The target is the FAD assembly factor SdhE from Stenotrophomonas, a small protein that helps attach the flavin cofactor to succinate dehydrogenase. The site considered here spans helices and adjoining loops, with an arginine-rich stretch surrounding a tryptophan and a neighbouring acidic stretch.

Target sequence: MDEATELKRIRWRSRRGMRELDRLFDRYLDHAWATAPTAERAVFLRMLDCEDDKLWRWSMGYEECPDVELVALLRKIAAMPA

The binder is an antibody Fv with the starting sequence: VH: QVQLQESGPGLVKPSETLSLTCTVSGGSISDDSYYWGWIRQPPGKGLEWIGSIYHTEDTDYNPSLKSRVTISVDTSKNQFSLKMNSMTAADTAVYYCARLILRRDPKSSGVLLLYIDYWGQGTLVTVSS VL: QSALTQPPSVSGAPGQRVAISCTGSSANIGDDYGVHWYQQLPRTAPKLLIYGSNKRASGVPDRFSGSQSGTSASLVITGLQPEDEADYFCQSFDFIDDAVVFGTGTKVTVL

Folding the sequences together gives this model.
């Protein structure tokens, strides 16, 4: 599977139907995925396995995420252009 | 339990615009769990997805129809709508509104399901001069 | 190009087993997405039968089962009943085309 097709597959996997989470994941895929190290891509894929309400609360700062790698990635995404 | 009901004209002239409304009862269109969609079926033929909308107005359209389709939602009326421009005889079909579920399988990562759990009864739209 | 391929018709006597194939591509049938099945009785709207390739919707008898392997899925009806005479459609999502895609449909005839 070539890189462009893999990105489309990952974009499908990232869908939540929740506008703010969809925007957050699209931001990463649009700006970072193509050049991201394998380790960072693995953290992003693990983020996709988290529950929506947890991701929402962590991204908004309503709850502290205990996973330091997810926190670092969320902060990186928050610094990206919309 | 949720019910979906299509309403709109059964006859449309060629080149004119189809407008259909789906009224949702027994549930809320603003429920975060669901997308709302339109599917059509020409008489005696298969099913074609037209498009879907989320209650925050995010839309997805069938690429083959995208240039002439608009789907909208009115959360205050618990309704969503289809507008399809430039109708031709090939657009004669039963039009269904539908509730779609997007769900990740809780027992395995990476399996994402998008399926229809409720269909409206359908309304026949005939395009005839 | 977005229809999933199904046989146009299958038939069986009451009590027999019938199987309906649904063939797609790696863009729409695979390990990361499910295949869903709908039953459409004559002159009615479709109803959900199977979701997630092998899960029965509420109220669906266990003589209906689904499976998926590679780029294909299958719906099996065992103990065929006269009321099973209907059109059956598979459905998935195509991530290349960003589209919900349906199968071409299979008419099941009970002899």
């Amino acid at each position: 599977m070539d890189e462009a097709t893999e990105l489309k597959r990952i974009r499908w996997r990232s869908r939540r139907g929740m506008r703010e989470l969809d925007r957050l994941f699209d931001r990463y895929l649009d700006h970072a995925w193509a050049t991201a190290p394998t380790a960072e891509r693995a953290v992003f894929l693990r983020m996709l396995d988290c529950e929506d309400d947890k991701l929402w609360r962590w991204s908004m700062g309503y709850e502290e995420c205990p996973d330091v790698e997810l926190v670092a990635l969320l902060r990186k995404i928050a610094a990206m252009p919309a | 339990q949720v019910q979906l009901q299509e309403s709109g004209p059964g006859l449309v002239k060629p080149s004119e615009t189809l407008s259909l409304t789906c009224t949702v009862s027994g549930g809320s269109i603003s429920d975060d769990s669901y997308y709302w969609g339109w599917i059509r079926q020409p008489p005696g033929k298969g099913l074609e997805w037209i498009g879907s909308i989320y209650h925050t107005e995010d839309t997805d359209y069938n690429p083959s129809l995208k240039s002439r389709v608009t789907i909208s939602v009115d959360t205050s009326k618990n309704q969503f709508s289809l507008k399809m421009n430039s109708m031709t005889a090939a657009d004669t079909a039963v039009y269904y509104c539908a509730r779609l579920i997007l769900r990740r399988d809780p027992k395995s990562s990476g399996v994402l399901l998008l399926y229809i759990d409720y269909w409206g009864q359908g309304t026949l739209v005939t395009v005839s001069s | 190009q977005s229809a999933l391929t199904q046989p146009p018709s299958v038939s069986g006597a009451p009590g027999q087993r019938v199987a309906i194939s649904c063939t797609g591509s790696s863009a729409n049938i695979g390990d990361d997405y499910g295949v869903h099945w709908y039953q459409q009785l004559p002159r009615t709207a479709p109803k959900l039968l199977i979701y997630g390739s092998n899960k029965r919707a509420s109220g669906v008898p266990d003589r209906f089962s689904g499976s998926q392997s590679g780029t294909s899925a299958s719906l099996v009806i065992t103990g065929l009943q006269p009321e099973d005479e209907a059109d059956y459609f598979c459905q998935s999502f195509d991530f290349i085309d960003d589209a919900v895609v349906f199968g071409t449909g299979t008419k099941v005839t009970v002899l």

On the target, the site comprises T5, K8, R9, W12, R13, R19, D22, L48, D49 and D52 in helices, and R15, R16, G17, M18, C50 and E51 in loops. Numbering runs sequentially along each chain and follows no antibody scheme. Binder residues are marked heavy-chain or light-chain, and unmarked residues belong to the target. All structures and outcomes here are model predictions, not experimental results. Each candidate is made from the best design so far, called the parent, and compared with it.

The first candidate combines heavy-chain D58Q and light-chain F95N. If these substitutions are introduced, binding to the target is predicted to weaken. One removes a negative charge from CDR-H2, and the other replaces an aromatic ring in CDR-L3 with a small polar amide. Neither the starting design nor this candidate can be placed reliably on the target, so no contacts explain the loss. The starting design remains the parent.

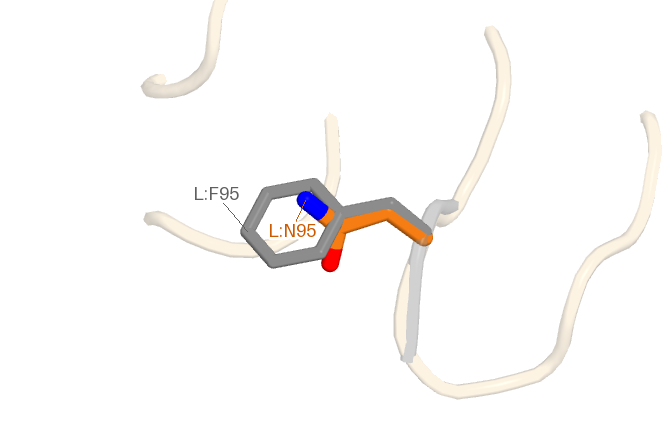
Light-chain F95N is shown with the old binder laid onto the new pose, the old side chain gray and the new one orange; target residues, blue in other close-ups, are too distant to be drawn. Here and below, any dashes link polar atoms that lie close in one sampled model; some don't hold up in repeat predictions, and the text doesn't count them.

Against the parent, the variant with heavy-chain Y35F and S109L ties on predicted affinity. It loses a hydroxyl in CDR-H1 and exchanges a small polar side chain in CDR-H3 for a hydrophobic one. The binding geometry is still uncertain, and the tie could reflect either neutral substitutions or opposing effects. Neither is kept.

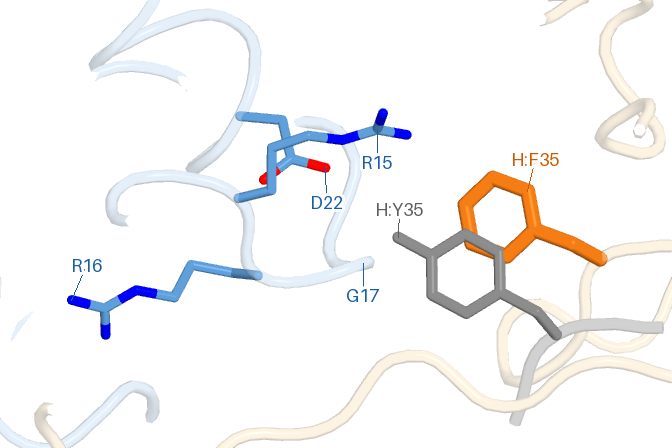
Heavy-chain Y35F is shown with target residues R15, R16, G17 and D22.

With heavy-chain Y54R and R104Q in place, predicted binding is far stronger than for the parent. A well-defined pose appears where there was none. In CDR-H2, heavy-chain R54 forms a hydrogen bond to the backbone of G17. In CDR-H3, heavy-chain Q104 lies against E51 and D52 and hydrogen-bonds to the backbone of C50 and D52, as well as to the D52 side chain.

A glutamine amide can both donate and accept hydrogen bonds, which plausibly suits this stretch of backbone, and it brings no positive charge near R13 and R16. Because the substitutions arrive together, however, neither can be credited alone. Both are carried forward.

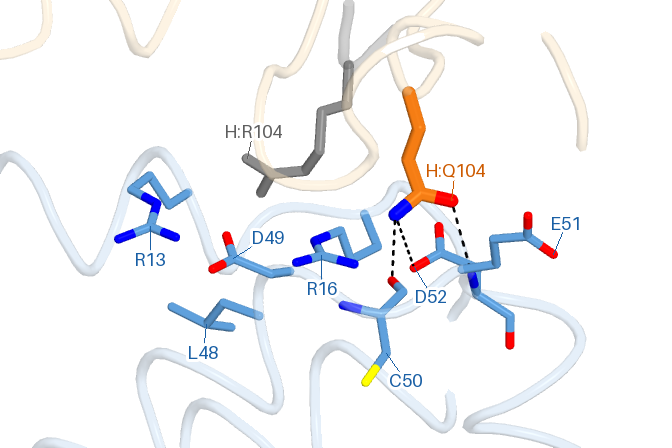
Heavy-chain R104Q is shown with target residues R13, R16 and L48 through D52.

The next candidate, heavy-chain L112F, is a large regression from the parent in computed binding. The CDR-H3 leucine rests against W12, R13 and R16, whereas phenylalanine retains only R16. Nearby, heavy-chain L102 loses contact with W12, and heavy-chain Q104 loses its contact with E51 and its bond to the D52 backbone. A new hydrogen bond from heavy-chain S109 to the D49 backbone does not compensate. The rigid ring probably fits this space poorly and displaces the loop, and the substitution is dropped.

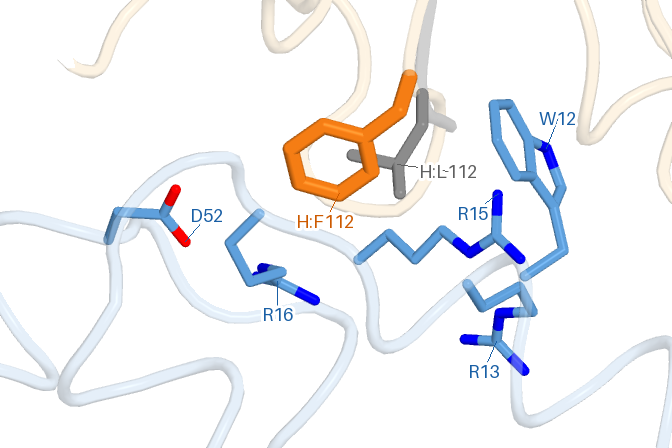
Heavy-chain L112F is shown with target residues W12, R13, R15, R16 and D52.

Light-chain F95W is predicted to render the binder far less potent at binding the target. The parent's CDR-L3 phenylalanine contacts K8, R9 and W12. Tryptophan keeps these partners and also reaches M1 and T5, but heavy-chain L112 loses its contact with R16. The larger ring may shift how the antibody sits, although the contacts do not fully explain so large a loss. Touching more of the target need not mean a better fit, and the parent stands.

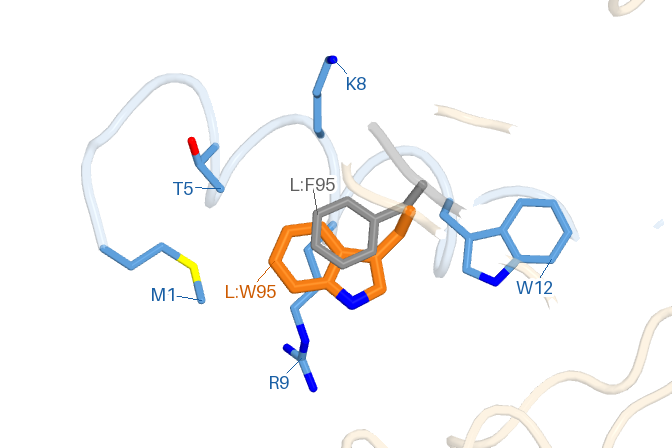
Light-chain F95W is shown with target residues M1, T5, K8, R9 and W12.

If light-chain F93Y and F95S are introduced together, binding is expected to weaken sharply. In the parent, both CDR-L3 phenylalanines touch W12, and light-chain F95 also lies along K8 and R9. The candidate no longer adopts a reliable pose. Serine removes most of the nonpolar surface at one position, while tyrosine adds a hydroxyl that may be costly to bury at the other. Either could be responsible, and neither is retained.

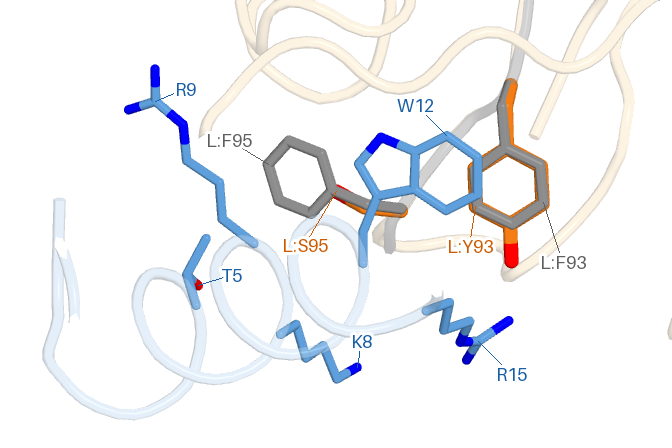
Light-chain F95S and F93Y are shown with the variant laid onto the earlier design's pose, beside target residues T5, K8, R9, W12 and R15.

Compared with the parent, the variant carrying heavy-chain D58L and light-chain D32E loses heavily on predicted affinity. Heavy-chain D58 has no persistent target contact in this parent, while light-chain D32, in CDR-L1, forms a salt bridge with R9 and touches R13. After the substitutions, the pose becomes uncertain. Glutamate preserves the charge but may carry it too far out for the same pairing, and leucine removes an acid from a binder facing a basic surface. The effects cannot be separated, and both substitutions are discarded.

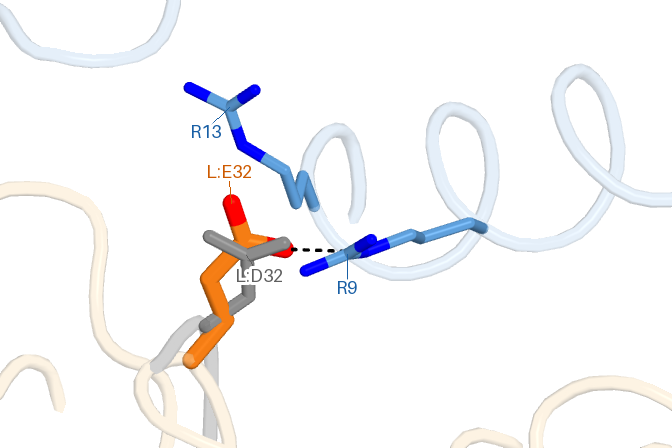
Light-chain D32E is shown with target residues R9 and R13.

Heavy-chain L112I represents an improvement on the parent in modelled binding. Isoleucine contacts W12, R13 and R16, just as leucine does, so the list of partners does not explain the gain. The side chains are equal in size, but isoleucine branches closer to the backbone. This may steady CDR-H3 or fit more closely between the tryptophan and the aliphatic parts of the arginines. The candidate becomes the parent.

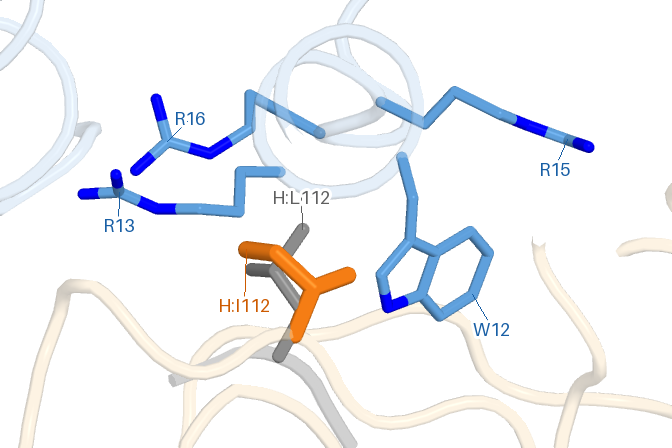
Heavy-chain L112I is shown with target residues W12, R13, R15 and R16.

Heavy-chain S109Y makes the antibody a more potent binder in the prediction. Serine at this CDR-H3 position touches only E51, whereas tyrosine lies against both C50 and E51. No new hydrogen bond appears, so the benefit probably comes from a larger side chain covering more of the target loop. The substitution is carried forward.

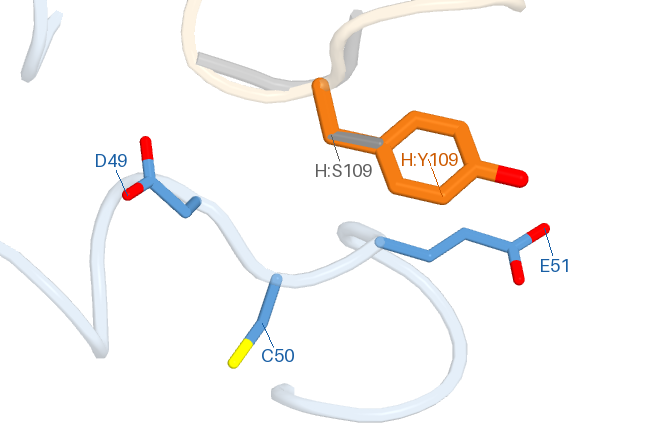
Heavy-chain S109Y is shown with target residues D49, C50 and E51.

When heavy-chain T56P and light-chain Y33T are introduced, binding is predicted to improve. Their own contacts change little: the CDR-H2 position only grazes R19 before and after, and the CDR-L1 threonine touches W12 as the tyrosine does. Elsewhere, heavy-chain D32 gains contact with R19, and heavy-chain Y35 gains a hydrogen bond to R15. Against this, heavy-chain R54 comes close to the like-charged R19, the heavy-chain G110 backbone loses a hydrogen bond to R13, and light-chain D98 loses a salt bridge with R15.

Proline may stiffen its loop, and the smaller threonine may let the interface settle differently, but these mixed changes identify no single cause. Both substitutions enter the parent.

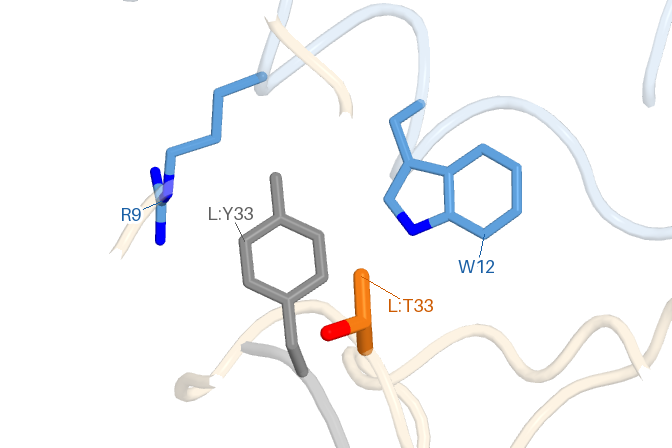
Light-chain Y33T is shown with target residues R9 and W12.

Against this parent, the variant with heavy-chain D58G and Q104K loses on computed affinity. Heavy-chain D58 now forms a salt bridge with R19, which glycine cannot maintain. Lysine gives up the glutamine's hydrogen bonds to C50 and D52 and instead touches D49 and R16, placing its positive charge near that of the arginine. Heavy-chain R54, L102 and Y109 also lose their packing with R19, W12 and C50, respectively.

Both substitutions plausibly contribute, and neither is kept. The lysine illustrates that an acidic patch does not necessarily welcome a cation when a target arginine borders it.

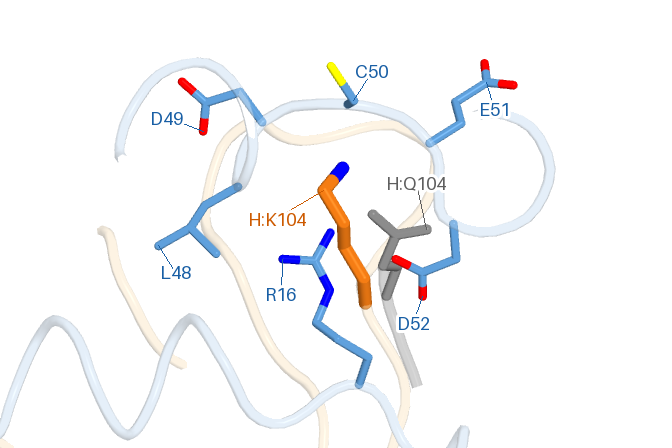
Heavy-chain Q104K is shown with target residues R16 and L48 through D52.

With light-chain F93M in place, predicted binding is about the same as for the parent. Methionine preserves the phenylalanine's contact with W12, and the backbone of heavy-chain I112 gains a hydrogen bond to that tryptophan. A flexible nonpolar side chain thus seems able to stand in for the ring. With no clear gain, the parent keeps phenylalanine.

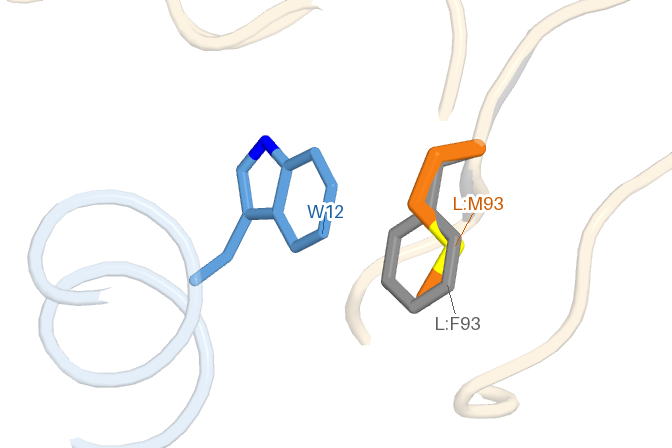
Light-chain F93M is shown with target residue W12.

Heavy-chain Y109I amounts to no appreciable change from the parent in modelled binding. Tyrosine contacts C50 and E51, while isoleucine contacts D49 and E51. Heavy-chain Y35 loses its hydrogen bond to R15, and heavy-chain L102 and Q104 lose contact with W12 and R16, respectively, without an evident net cost. In this pose, the position appears to accept either aromatic or aliphatic bulk. Tyrosine stays.

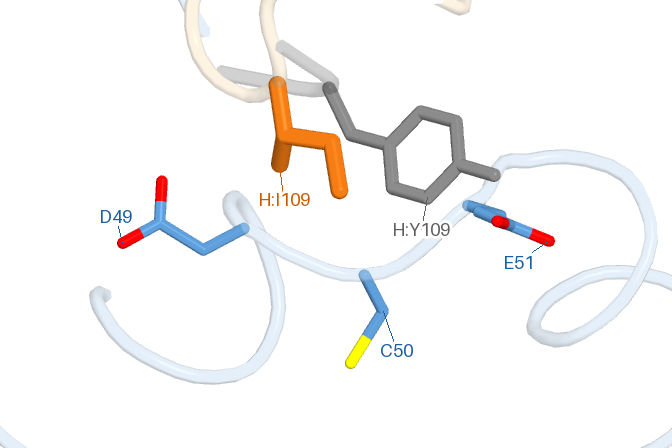
Heavy-chain Y109I is shown with target residues D49, C50 and E51.

Heavy-chain I112Y is expected to leave the binder less potent at binding the target. Tyrosine lies against R16 and D52 and hydrogen-bonds to both, but it abandons the isoleucine's contacts with W12 and R13. Heavy-chain Q104 also loses its contact with R16 and its bond to the D52 side chain. As with phenylalanine here, the ring apparently fails to fit beside W12 and disturbs its neighbours. The parent is unchanged.

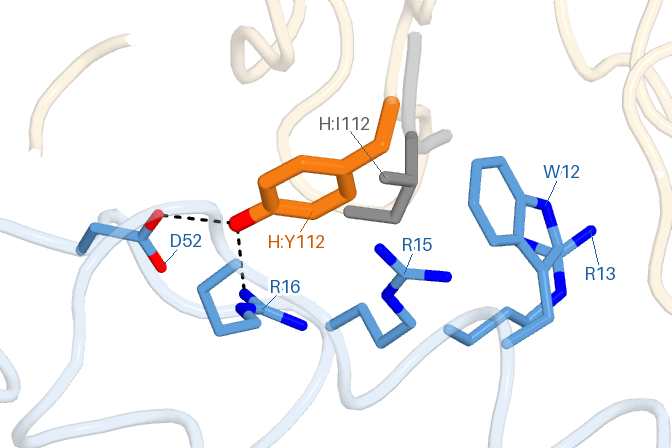
Heavy-chain I112Y is shown with target residues W12, R13, R15, R16 and D52.

If heavy-chain G110A is introduced, binding is predicted to stay about the same. Glycine and alanine at this CDR-H3 position both make only glancing contact with R13, L48 and D49. Light-chain D32 gains a salt bridge with R13, without an overall benefit. The added methyl group seems to be tolerated, but it is not carried forward.

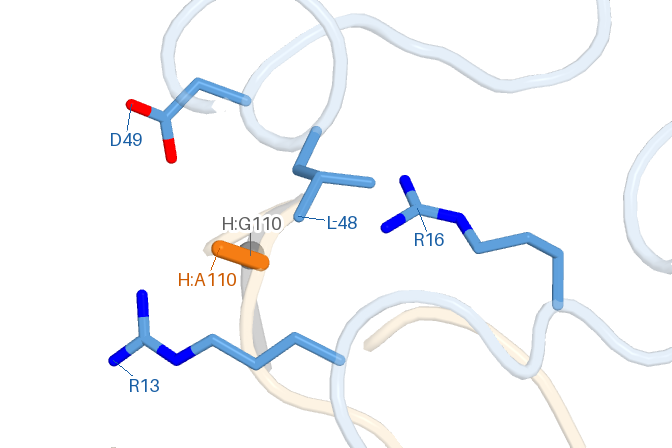
Heavy-chain G110A is shown with target residues R13, R16, L48 and D49.

The best design overall carries heavy-chain Y54R, T56P, R104Q, S109Y and L112I together with light-chain Y33T. It is predicted to bind far more strongly than the starting design, and its interface is modelled with confidence.

Final sequence: VH: QVQLQESGPGLVKPSETLSLTCTVSGGSISDDSYYWGWIRQPPGKGLEWIGSIRHPEDTDYNPSLKSRVTISVDTSKNQFSLKMNSMTAADTAVYYCARLILRQDPKSYGVILLYIDYWGQGTLVTVSS VL: QSALTQPPSVSGAPGQRVAISCTGSSANIGDDTGVHWYQQLPRTAPKLLIYGSNKRASGVPDRFSGSQSGTSASLVITGLQPEDEADYFCQSFDFIDDAVVFGTGTKVTVL

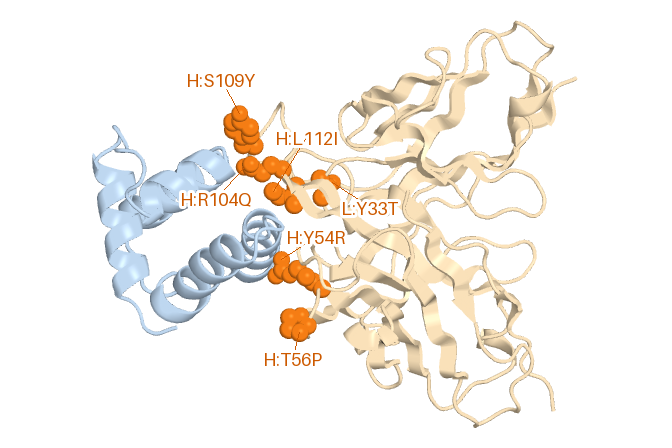
The whole final complex is shown with the target in pale blue, the binder in pale orange and the side chains that differ from the start as orange spheres.

For this target, the predictions favor a closely fitted, largely nonpolar surround for W12, supplied by heavy-chain L102, I112 and L114 and light-chain T33, F93 and F95. Of the residues tried, isoleucine does best at heavy-chain 112 and phenylalanine at light-chain 95, while light-chain 93 accepts phenylalanine or methionine. Along C50 to D52, the favored designs have a neutral hydrogen-bonding amide at heavy-chain 104 and a bulky side chain at heavy-chain 109. Complementary charges complete the interface: light-chain D32 pairs with R9, heavy-chain D60 with R15, heavy-chain D32 and D58 with R19, and heavy-chain R54 with D22.

The predictions disfavor aromatic rings at heavy-chain 112 and tryptophan at light-chain 95. Less firmly, because the evidence comes from paired substitutions, they also argue against a small polar residue at light-chain 95, a positive charge at heavy-chain 104, and replacing the aspartates at heavy-chain 58 and light-chain 32.